This notebook follows a 63-residue, three-helix minibinder against a bacterial carbonic anhydrase, an enzyme that interconverts carbon dioxide and bicarbonate. Every structure and every binding outcome below was computed; nothing was measured at the bench.

Target sequence: MANGQHPFAIILGCSDSRVPPEVVFDQGLGDLFVVRVAGNIAEPATLASIEYAAEHIGVGLVVVLGHSRCGAVDAALKGGDAPGHIAALVTAIAPAVEQTRDQPGDRLDNAVKANAELVAEQLRTSDPLLSHLVQDGKLRIVAARYDLDSGKVDVLPSRSN

Starting binder sequence: NLYAEIIERMLKLALKSSSPRVINFLRAIMTALAEEIDDEDLKKEMQAKIENVLAEIEKRRSQ

A model of the two together, with the target as the first chain:
């Protein structure tokens, strides 16, 4: 049974333990291939894991799952010097903070959504593997936002036109 | 069609799940994928399946 399981989706989610254990731990049948990193960012090791699942296991869907009140996004929004390798997380999230600088409403939530969208686009255009899978119609990549309080999931519109 | 295949798997999982949060996740993803189907007949078929299955799940919760 274990080697006969085929995940229906790859989840690129945050390492925050509040990000949705029920979704991540779906009933134990290997329905999800889960990759977790603070801020649900695309970095070389996470890209390699996603590529492995998409290319070698043959999973056809990636969900970049952001969440409300993300601490990594909040840190990037507030600015300042980040110590050590935490600076890499802030640097990766900075474009989302910049894109949403002037948007009305909840600044943190705006940046959370933008970050998930930007990461999804980074994956869609990631050469050579993921971009070709998307181009060939073998892989779909979507961004979504999970609300820590309500458990609601919203799929975010693509920013590519 | 990749989207229809993924939606069919999600529908089966939604029917088996007792977790409202898992069902919310599947509903959001299935609905978004169905909207992207180019074939209008297949799109309407998948949207109707999603609606019917979600209604069945809600009926079971209220019993």
């Amino acid at each position: 049974m274990a080697n006969g399981q085929h995940p229906f989706a790859i989840i690129l989610g945050c390492s925050d333990s509040r990000v949705p254990p029920e979704v991540v731990f779906d009933q134990g049948l290997g329905d999800l291939f889960v990759v977790r990193v603070a801020g649900n960012i695309a970095e070389p090791a996470t890209l390699a894991s996603i590529e492995y699942a998409a290319e070698h296991i043959g999973v056809g869907l990636v969900v970049v799952l952001g969440h409300s009140r993300c601490g990594a996004v909040d840190a990037a929004l507030k600015g300042g010097d980040a110590p050590g390798h935490i600076a890499a997380l802030v640097t990766a999230i900075a474009p989302a903070v910049e894109q949403t600088r002037d948007q009305p409403g909840d600044r943190l939530d705006n940046a959370v959504k933008a970050n998930a969208e930007l990461v999804a686009e980074q994956l869609r255009t990631s050469d050579p593997l993921l971009s070709h899978l998307v181009q060939d119609g073998k892989l779909r990549i979507v961004a979504a936002r999970y609300d820590l309080d309500s458990g609601k999931v919203d799929v975010l519109p693509s920013r590519s036109n | 069609n990749l989207y229809a295949e993924i939606i069919e798997r999600m529908l089966k999982l939604a029917l088996k799940s007792s977790s409202p949060r898992v069902i919310n996740f599947l509903r959001a993803i299935m609905t978004a994928l169905a909207e992207e189907i180019d074939d209008e007949d297949l799109k309407k078929e998948m949207q109707a399946k999603i609606e019917n299955v979600l209604a069945e799940i809600e009926k079971r919760r209220s019993q």

In the starting model, the binder's first two helices lay on the target and the third stood clear of it. On helix 1, Leu2 covered the target's Lys138 and Leu139, Tyr3 hydrogen-bonded to Arg140, and Ile6 sat on Leu61. Arg9, Met10 and Leu13 gathered around the target's Phe8, with Arg9 also hydrogen-bonding to the backbone of His6. On helix 2, the binder's Phe25 filled a greasy pocket of Phe8, Ile11, Val23, Val63 and Val153. Leu26, Ala28, Ile29 and Ala32 continued that contact, while Arg21 hydrogen-bonded to Tyr146 at the edge.

Each round tested substitutions on the best design so far, called the template.

## Round 1: R9Y and F25Y

Flag on R9Y with F25Y: a large predicted affinity loss. The template stayed as it was. Arg9 had touched the target's Phe8 and bonded to the His6 backbone, and Phe25 had filled the pocket. With both changed, the model no longer settled on a trustworthy placement. Tyrosine's polar hydroxyl may suit so greasy a pocket poorly, but the pair was not separated.

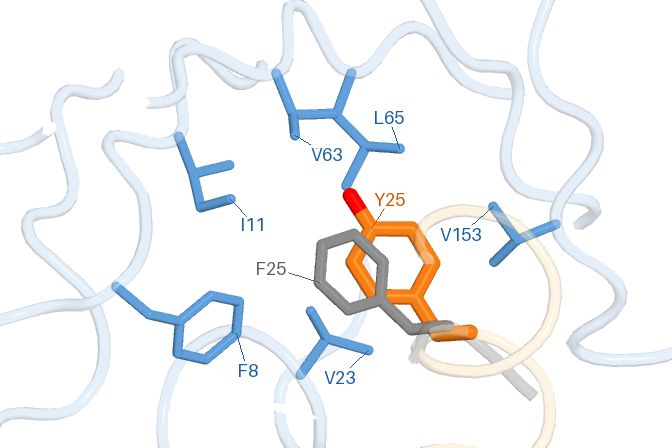
F25Y, with the old side chain in gray, the new one in orange, and the target's Phe8, Ile11, Val23, Val63, Leu65 and Val153 in blue. Throughout, dashed lines are the polar contacts of just the one model drawn; some don't hold up in repeat predictions, and the text doesn't count them.

## Round 2: L13N, R21F and A28E

All told, the L13N, R21F, A28E variant was predicted to bind the target more weakly, and the template was kept. Asn13 still lay on the target's Phe8 but lost Asp31. Phe21 gave up Arg21's hydrogen bond to Tyr146 and only grazed Gly151. On helix 2, Glu28 replaced a small alanine resting on Val153 and came close to Asp154; like charges there probably repelled. The three shares cannot be divided.

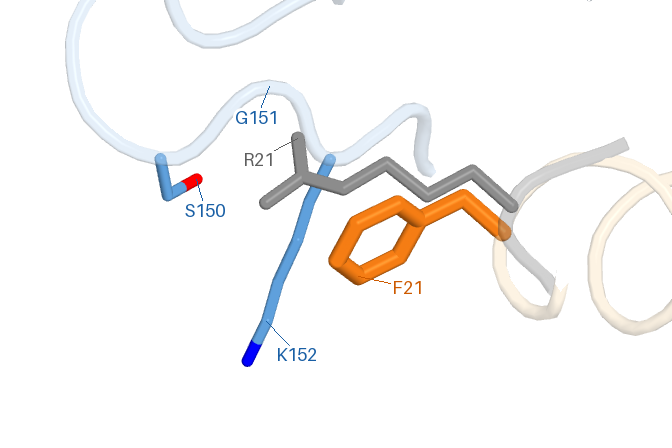
R21F beside the target's Ser150, Gly151 and Lys152.

## Round 3: A28R and L33F

Binding strength for the A28R, L33F variant was predicted to be far lower than for the template, which stood. Ala28 had rested on the target's Val153, and Leu33, further along helix 2, had lightly touched Leu61 and Arg140. Afterwards no dependable pose remained from which to read contacts. Bulk at both sites, and charge at 28, may have been hard to fit, though neither change was tested alone here.

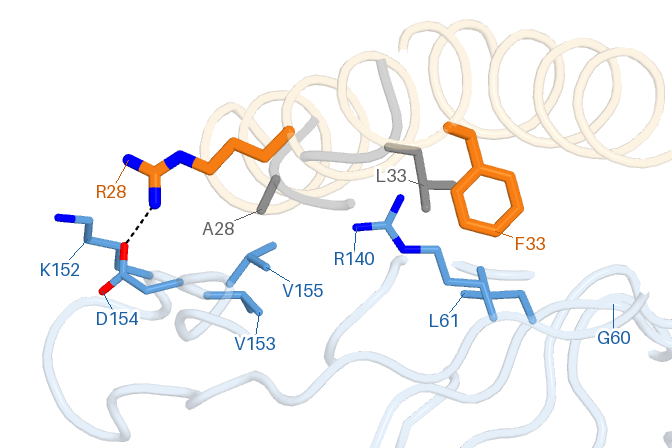
A28R and L33F near the target's Gly60, Leu61, Arg140, Lys152, Val153, Asp154 and Val155.

## Round 4: L33A

Following L33A, predicted binding to the target was greatly reduced, so the template did not change. This was a single substitution, and it left the model without a reliable pose. Leu33 had made only light contact with the target's Leu61 and Arg140. Losing its greasy bulk may matter, but so slight a contact does not explain so large a drop.

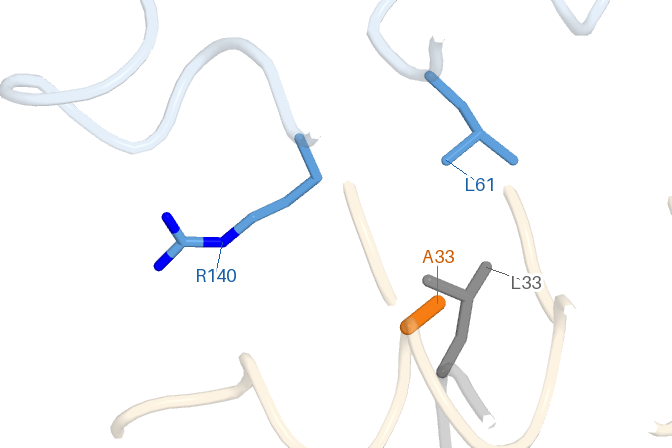
L33A beside the target's Leu61 and Arg140.

## Round 5: R9M and R27E

Flag on R9M with R27E: a probable predicted affinity loss, less certain than the earlier ones. The template was retained. Met9 kept the contact with the target's Phe8 but could not replace Arg9's hydrogen bond to the His6 backbone, since its side chain lacks arginine's polar group. Residue 27 on helix 2 had no lasting target contact before or after. Arg21 also lost its bond to Tyr146.

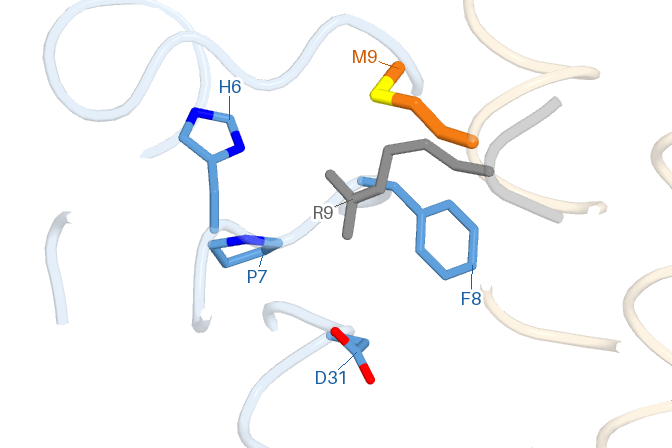
R9M near the target's His6, Pro7, Phe8 and Asp31.

## Round 6: L2Y and S19K

All told, the L2Y, S19K variant was predicted to bind the target more weakly, and the template carried on. Near the start of helix 1, Leu2 had covered the target's Lys138 and Leu139; Tyr2 moved to Gly60, bonding to its backbone. In the loop between the helices, Lys19 gained fuller contact with Glu22. Those gains came with the loss of Arg21's bond to Tyr146 and Phe25's contact with Val63, which may have outweighed them.

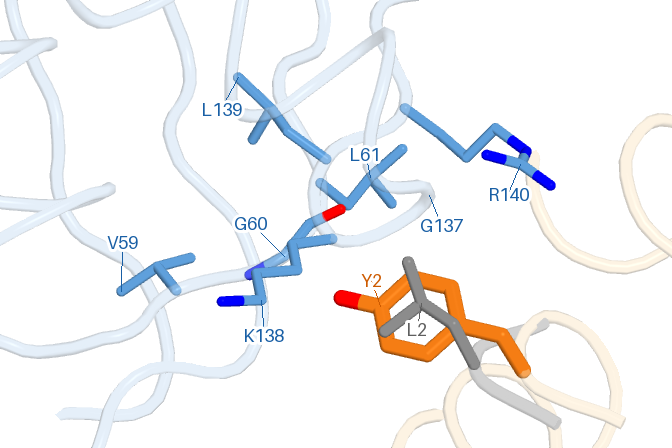
L2Y near the target's Val59, Gly60, Leu61, Gly137, Lys138, Leu139 and Arg140.

## Round 7: L13R

Binding strength for the L13R variant was predicted to be higher than for the template, and L13R was carried forward. Leu13, on helix 1, had lain against the target's Phe8 and Asp31. Arg13 kept both contacts and added a salt bridge to Asp31. Pairing a positive side chain with that acid is the likely reason, and as the only change, L13R earns the credit.

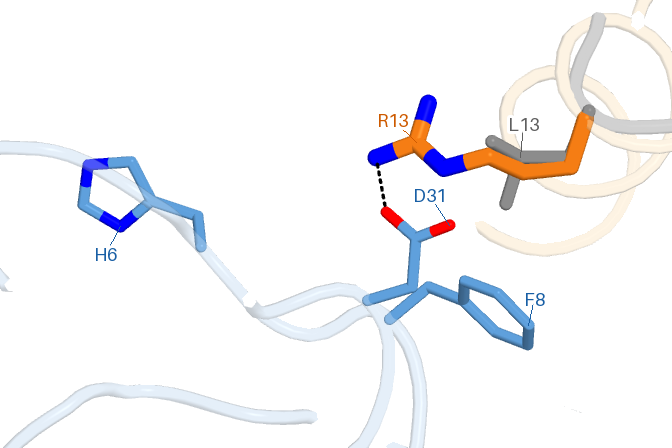
L13R beside the target's His6, Phe8 and Asp31.

## Round 8: S18E

Following S18E, predicted binding to the target was essentially unaltered, and the template was left alone. Residue 18 sits in the loop between helices 1 and 2. Neither the serine nor the glutamate held any steady contact with the target, which fits the flat result.

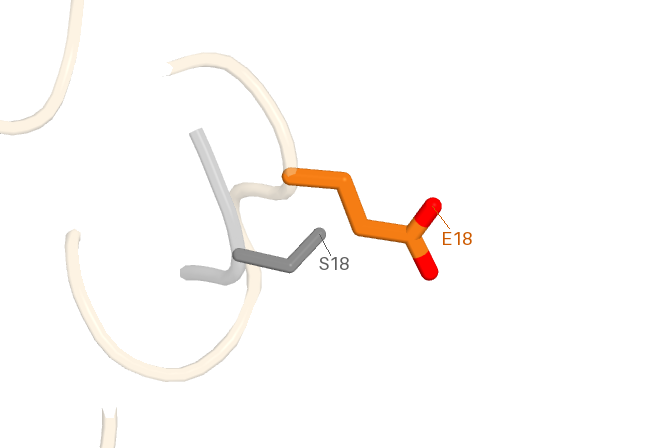
S18E, with no target residue close enough to be drawn.

## Round 9: Y3N, K16R and V22L

Flag on Y3N, K16R and V22L: a predicted affinity gain. All three entered the template. On helix 1, Asn3 touched the target's Arg140 more lightly than Tyr3 had, while Arg16 gained a faint contact with Asp31. On helix 2, Leu22 kept the target's Phe25 but gave up Gln27. Leu33 shifted from Leu61 to Arg140. These mixed changes do not show which substitution helped.

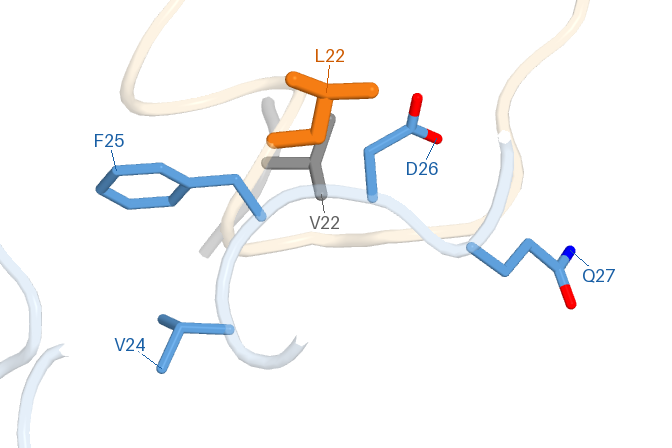
V22L near the target's Val24, Phe25, Asp26 and Gln27.

## Round 10: L2Y, F25I and E36K

All told, the L2Y, F25I, E36K variant was predicted to bind the target far more weakly, and the template stood. Tyr2 exchanged Leu139 for Gly137. Ile25 kept the target's Phe25 and Val153 but lost Ile11 and Val63, as might be expected of a smaller side chain. Toward the end of helix 2, Lys36 replaced Glu36's salt bridge to Arg140 with contact on Asn161; its positive charge cannot pair with arginine. Arg9's hydrogen bonds to the His6 and Pro7 backbones went too. The blame remains shared.

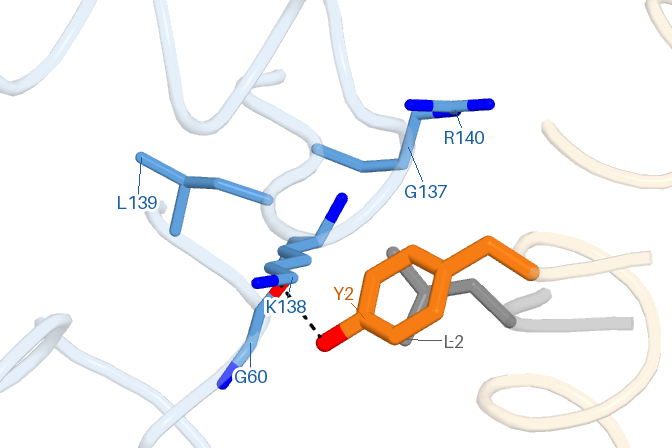
L2Y near the target's Gly60, Gly137, Lys138, Leu139 and Arg140.

## Round 11: S17Y and S18E

Binding strength for the S17Y, S18E variant was predicted to be higher than for the template, and both changes were carried forward. At the end of helix 1, Tyr17 brushed the target's Asp31, where Ser17 had made no steady contact. Glu18, in the loop, touched nothing lasting. Nearby, Arg13 regained Phe8 and bonded to Gln27, and Ser19 bonded to Asp26, while Arg9 lost its bonds to the His6 and Pro7 backbones. S18E had been neutral alone in an earlier template, which hints at Tyr17 without proving it.

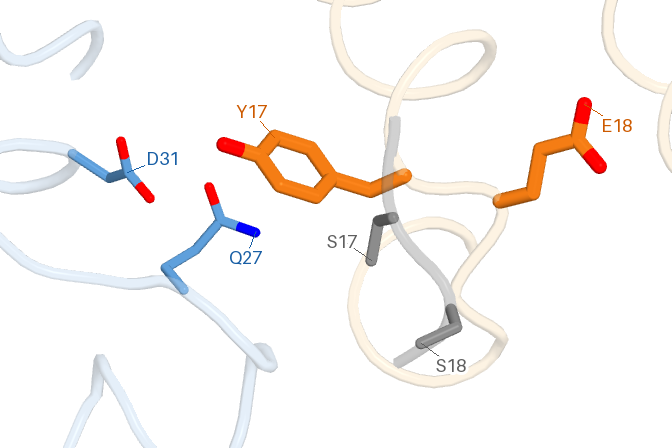
S17Y and S18E near the target's Gln27 and Asp31.

## Round 12: E5R

Following E5R, predicted binding to the target was about unaltered, and the template was not replaced. Glu5, on helix 1, had no steady target contact; Arg5 only skimmed Gly137. Arg9 regained its hydrogen bond to the His6 backbone, yet this brought no clear predicted benefit.

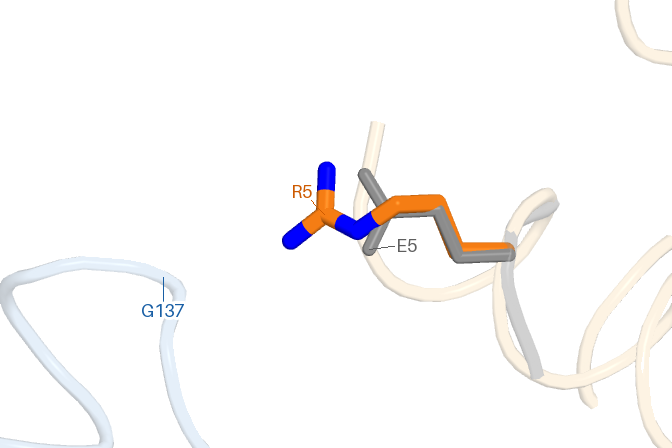
E5R beside the target's Gly137.

## Round 13: R9F and A28V

Flag on R9F with A28V: a large predicted affinity loss. The template remained. Phe9 lay on the target's His6 and Phe8, and Val28 touched Val153, Asp154 and Val155, so both sites gained contact. Elsewhere Arg13 lost Gln27 and Ser19 lost Asp26, while Tyr17 bonded to Asp31. The lost polar contacts may have counted, but the contacts do not fully explain the size of the drop.

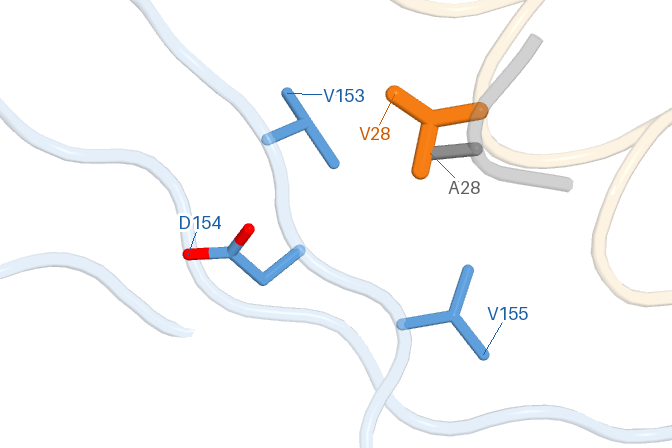
A28V near the target's Val153, Asp154 and Val155.

## Round 14: R13S and K59R

All told, the R13S, K59R variant was predicted to bind the target more weakly, and the template was kept. Ser13 still met the target's Phe8 but lost Arg13's bond to Gln27 and salt bridge to Asp31; an uncharged serine cannot restore the latter. Residue 59, on helix 3, had no steady target contact in either form. Tyr17 bonded to Asp31 instead, evidently without full compensation.

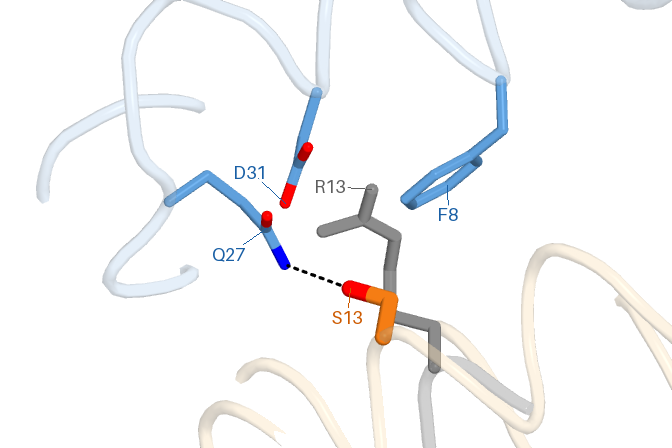
R13S near the target's Phe8, Gln27 and Asp31.

## Round 15: R13S and V53A

Binding strength for the R13S, V53A variant was predicted to be lower than for the template, which held. The same losses to the target's Gln27 and Asp31 recurred at position 13, now beside a different helix 3 change that also sat away from the target. Arg21's salt bridge to Asp26 vanished as well. The repeat supports a role for Arg13's charge.

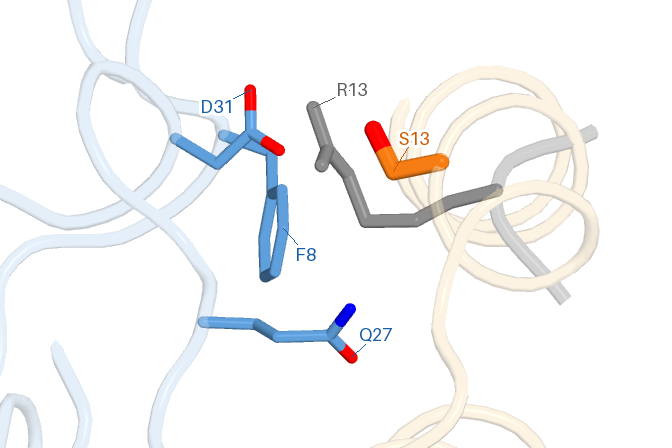
R13S, paired here with V53A, near the target's Phe8, Gln27 and Asp31.

## Round 16: L22F and F25I

Following L22F and F25I, predicted binding to the target was greatly reduced, and the template persisted. Phe22 reached the target's Phe8 and Phe25 as well as Gln27. Ile25, however, lost Phe8 and Val63, while Leu26 left Phe8 and Ala28 left Val153. Less aromatic bulk in the pocket may be the cause, though the two changes were not separated.

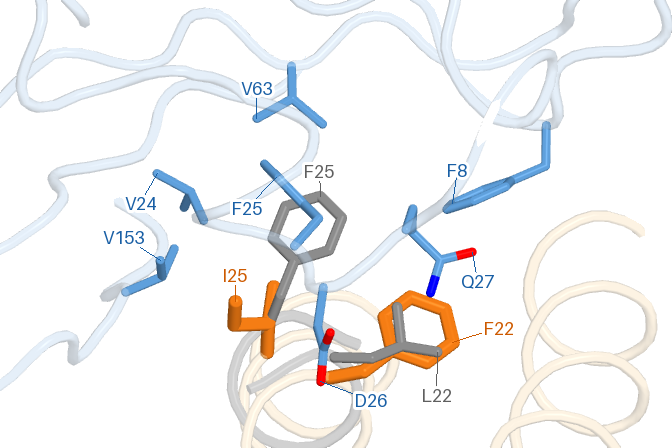
L22F and F25I near the target's Phe8, Val24, Phe25, Asp26, Gln27, Val63 and Val153.

## Round 17: L2V, F25D and E36P

Flag on L2V, F25D and E36P: a large predicted affinity loss. The template was unchanged. Leu2 had covered the target's Lys138, Leu139 and Arg140, Phe25 had filled the pocket, and Glu36 had paired with Arg140. No credible pose survived the three changes. A charged aspartate is a likely misfit among greasy residues, but its share is unknown.

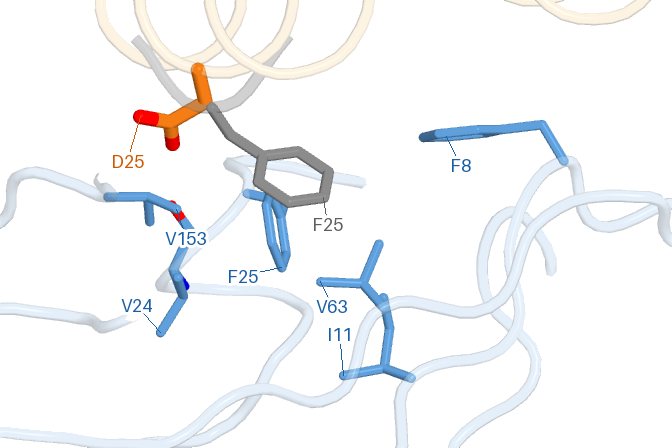
F25D near the target's Phe8, Ile11, Val24, Phe25, Val63 and Val153.

## Round 18: I6A, M10A and E36D

All told, the I6A, M10A, E36D variant was predicted to bind the target far more weakly, so the template stayed. Ala6 lost Ile6's contact with the target's Leu61, Ala10 still touched Phe8, and the shorter Asp36 lost the salt bridge to Arg140. The whole pose shifted, and Arg13 and Ser19 dropped their bonds to Gln27 and Asp26. Lost greasy bulk and lost charge pairing are both plausible causes.

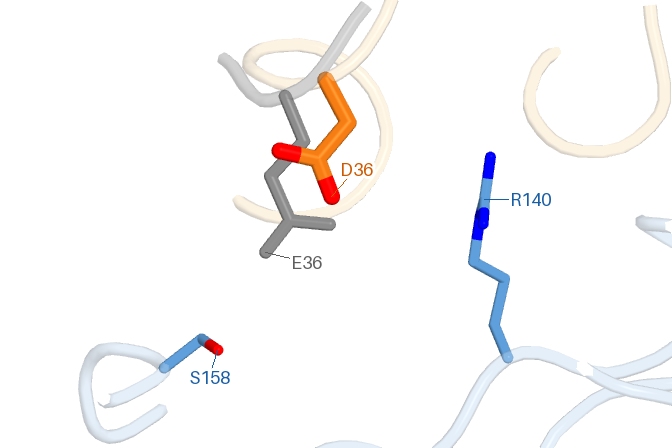
E36D near the target's Arg140 and Ser158.

## Round 19: L22V and I29M

Binding strength for the L22V, I29M variant was predicted to be far lower than for the template, which was kept. Val22 touched the target's Phe25 and Gln27, and Met29 touched Val63 and Val155, so direct contact grew at both sites. Arg13 and Ser19 again lost Gln27 and Asp26. That alone does not account for so large a drop.

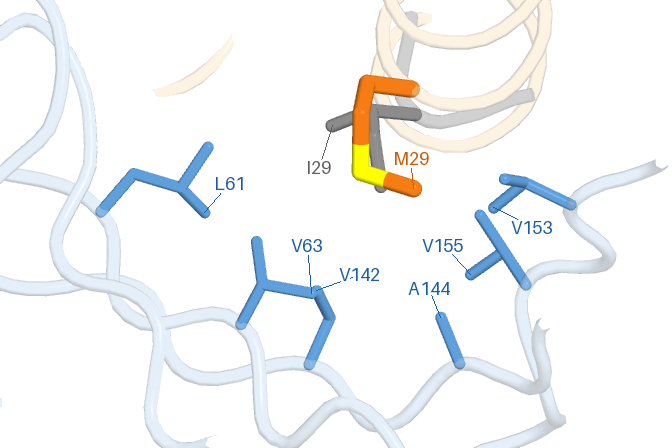
I29M near the target's Leu61, Val63, Val142, Ala144, Val153 and Val155.

## The final template

The overall best was the design from Round 11, carrying L13R, Y3N, K16R, V22L, S17Y and S18E. It was predicted to bind far more strongly than the starting design, with a confidently modelled interface.

Final binder sequence: NLNAEIIERMLKRALRYESPRLINFLRAIMTALAEEIDDEDLKKEMQAKIENVLAEIEKRRSQ

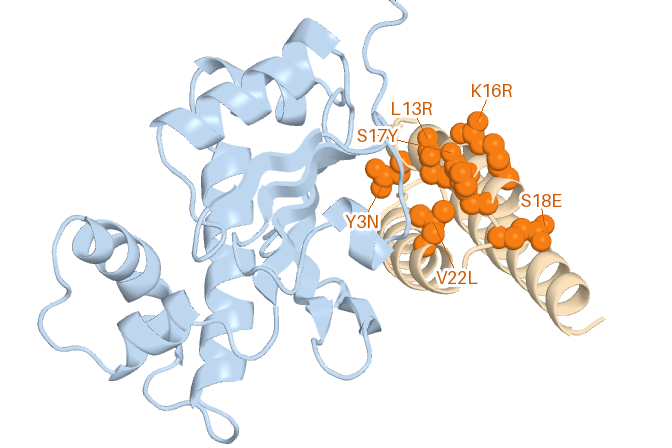
The whole final complex, with the target in pale blue, the binder in pale orange, and the side chains that differ from the start as orange spheres.

## What this target wants from a binder

The predictions favor a greasy centre ringed by well-placed charges. At the centre, phenylalanine at binder position 25 met the target's Phe8, Phe25, Val63 and Val153. Tyrosine, isoleucine and aspartate there all accompanied large predicted losses, though never alone. Leu2, Ile6, Met10, Leu26 and Ile29 extended the greasy surface, and small Ala28 and Ala32 sat against Val153 and Val155. Glutamate, arginine and valine at 28 all came in variants predicted to be weaker, so a small residue looks safest. Leu33 deserves keeping: alanine alone was costly in the predictions, for reasons its contacts leave unclear.

Around that centre, a positive side chain at 13 is the best-supported choice, facing the target's Asp31. Arginine alone brought a predicted gain, and serine there came with predicted losses twice. Arg21 paired with Asp26 in the final model, and Glu36 with Arg140; lysine, proline and aspartate at 36 all appeared in variants predicted to be much weaker. Arg9 also looks worth keeping, although its replacements were never isolated.

Positions 5 and 18 tolerated change. What the predictions warn against is charge or extra polarity in the greasy pocket, negative charge near Asp154, and trading away the charge pairs at the rim. They also suggest that added contact at one site does not guarantee a better predicted affinity.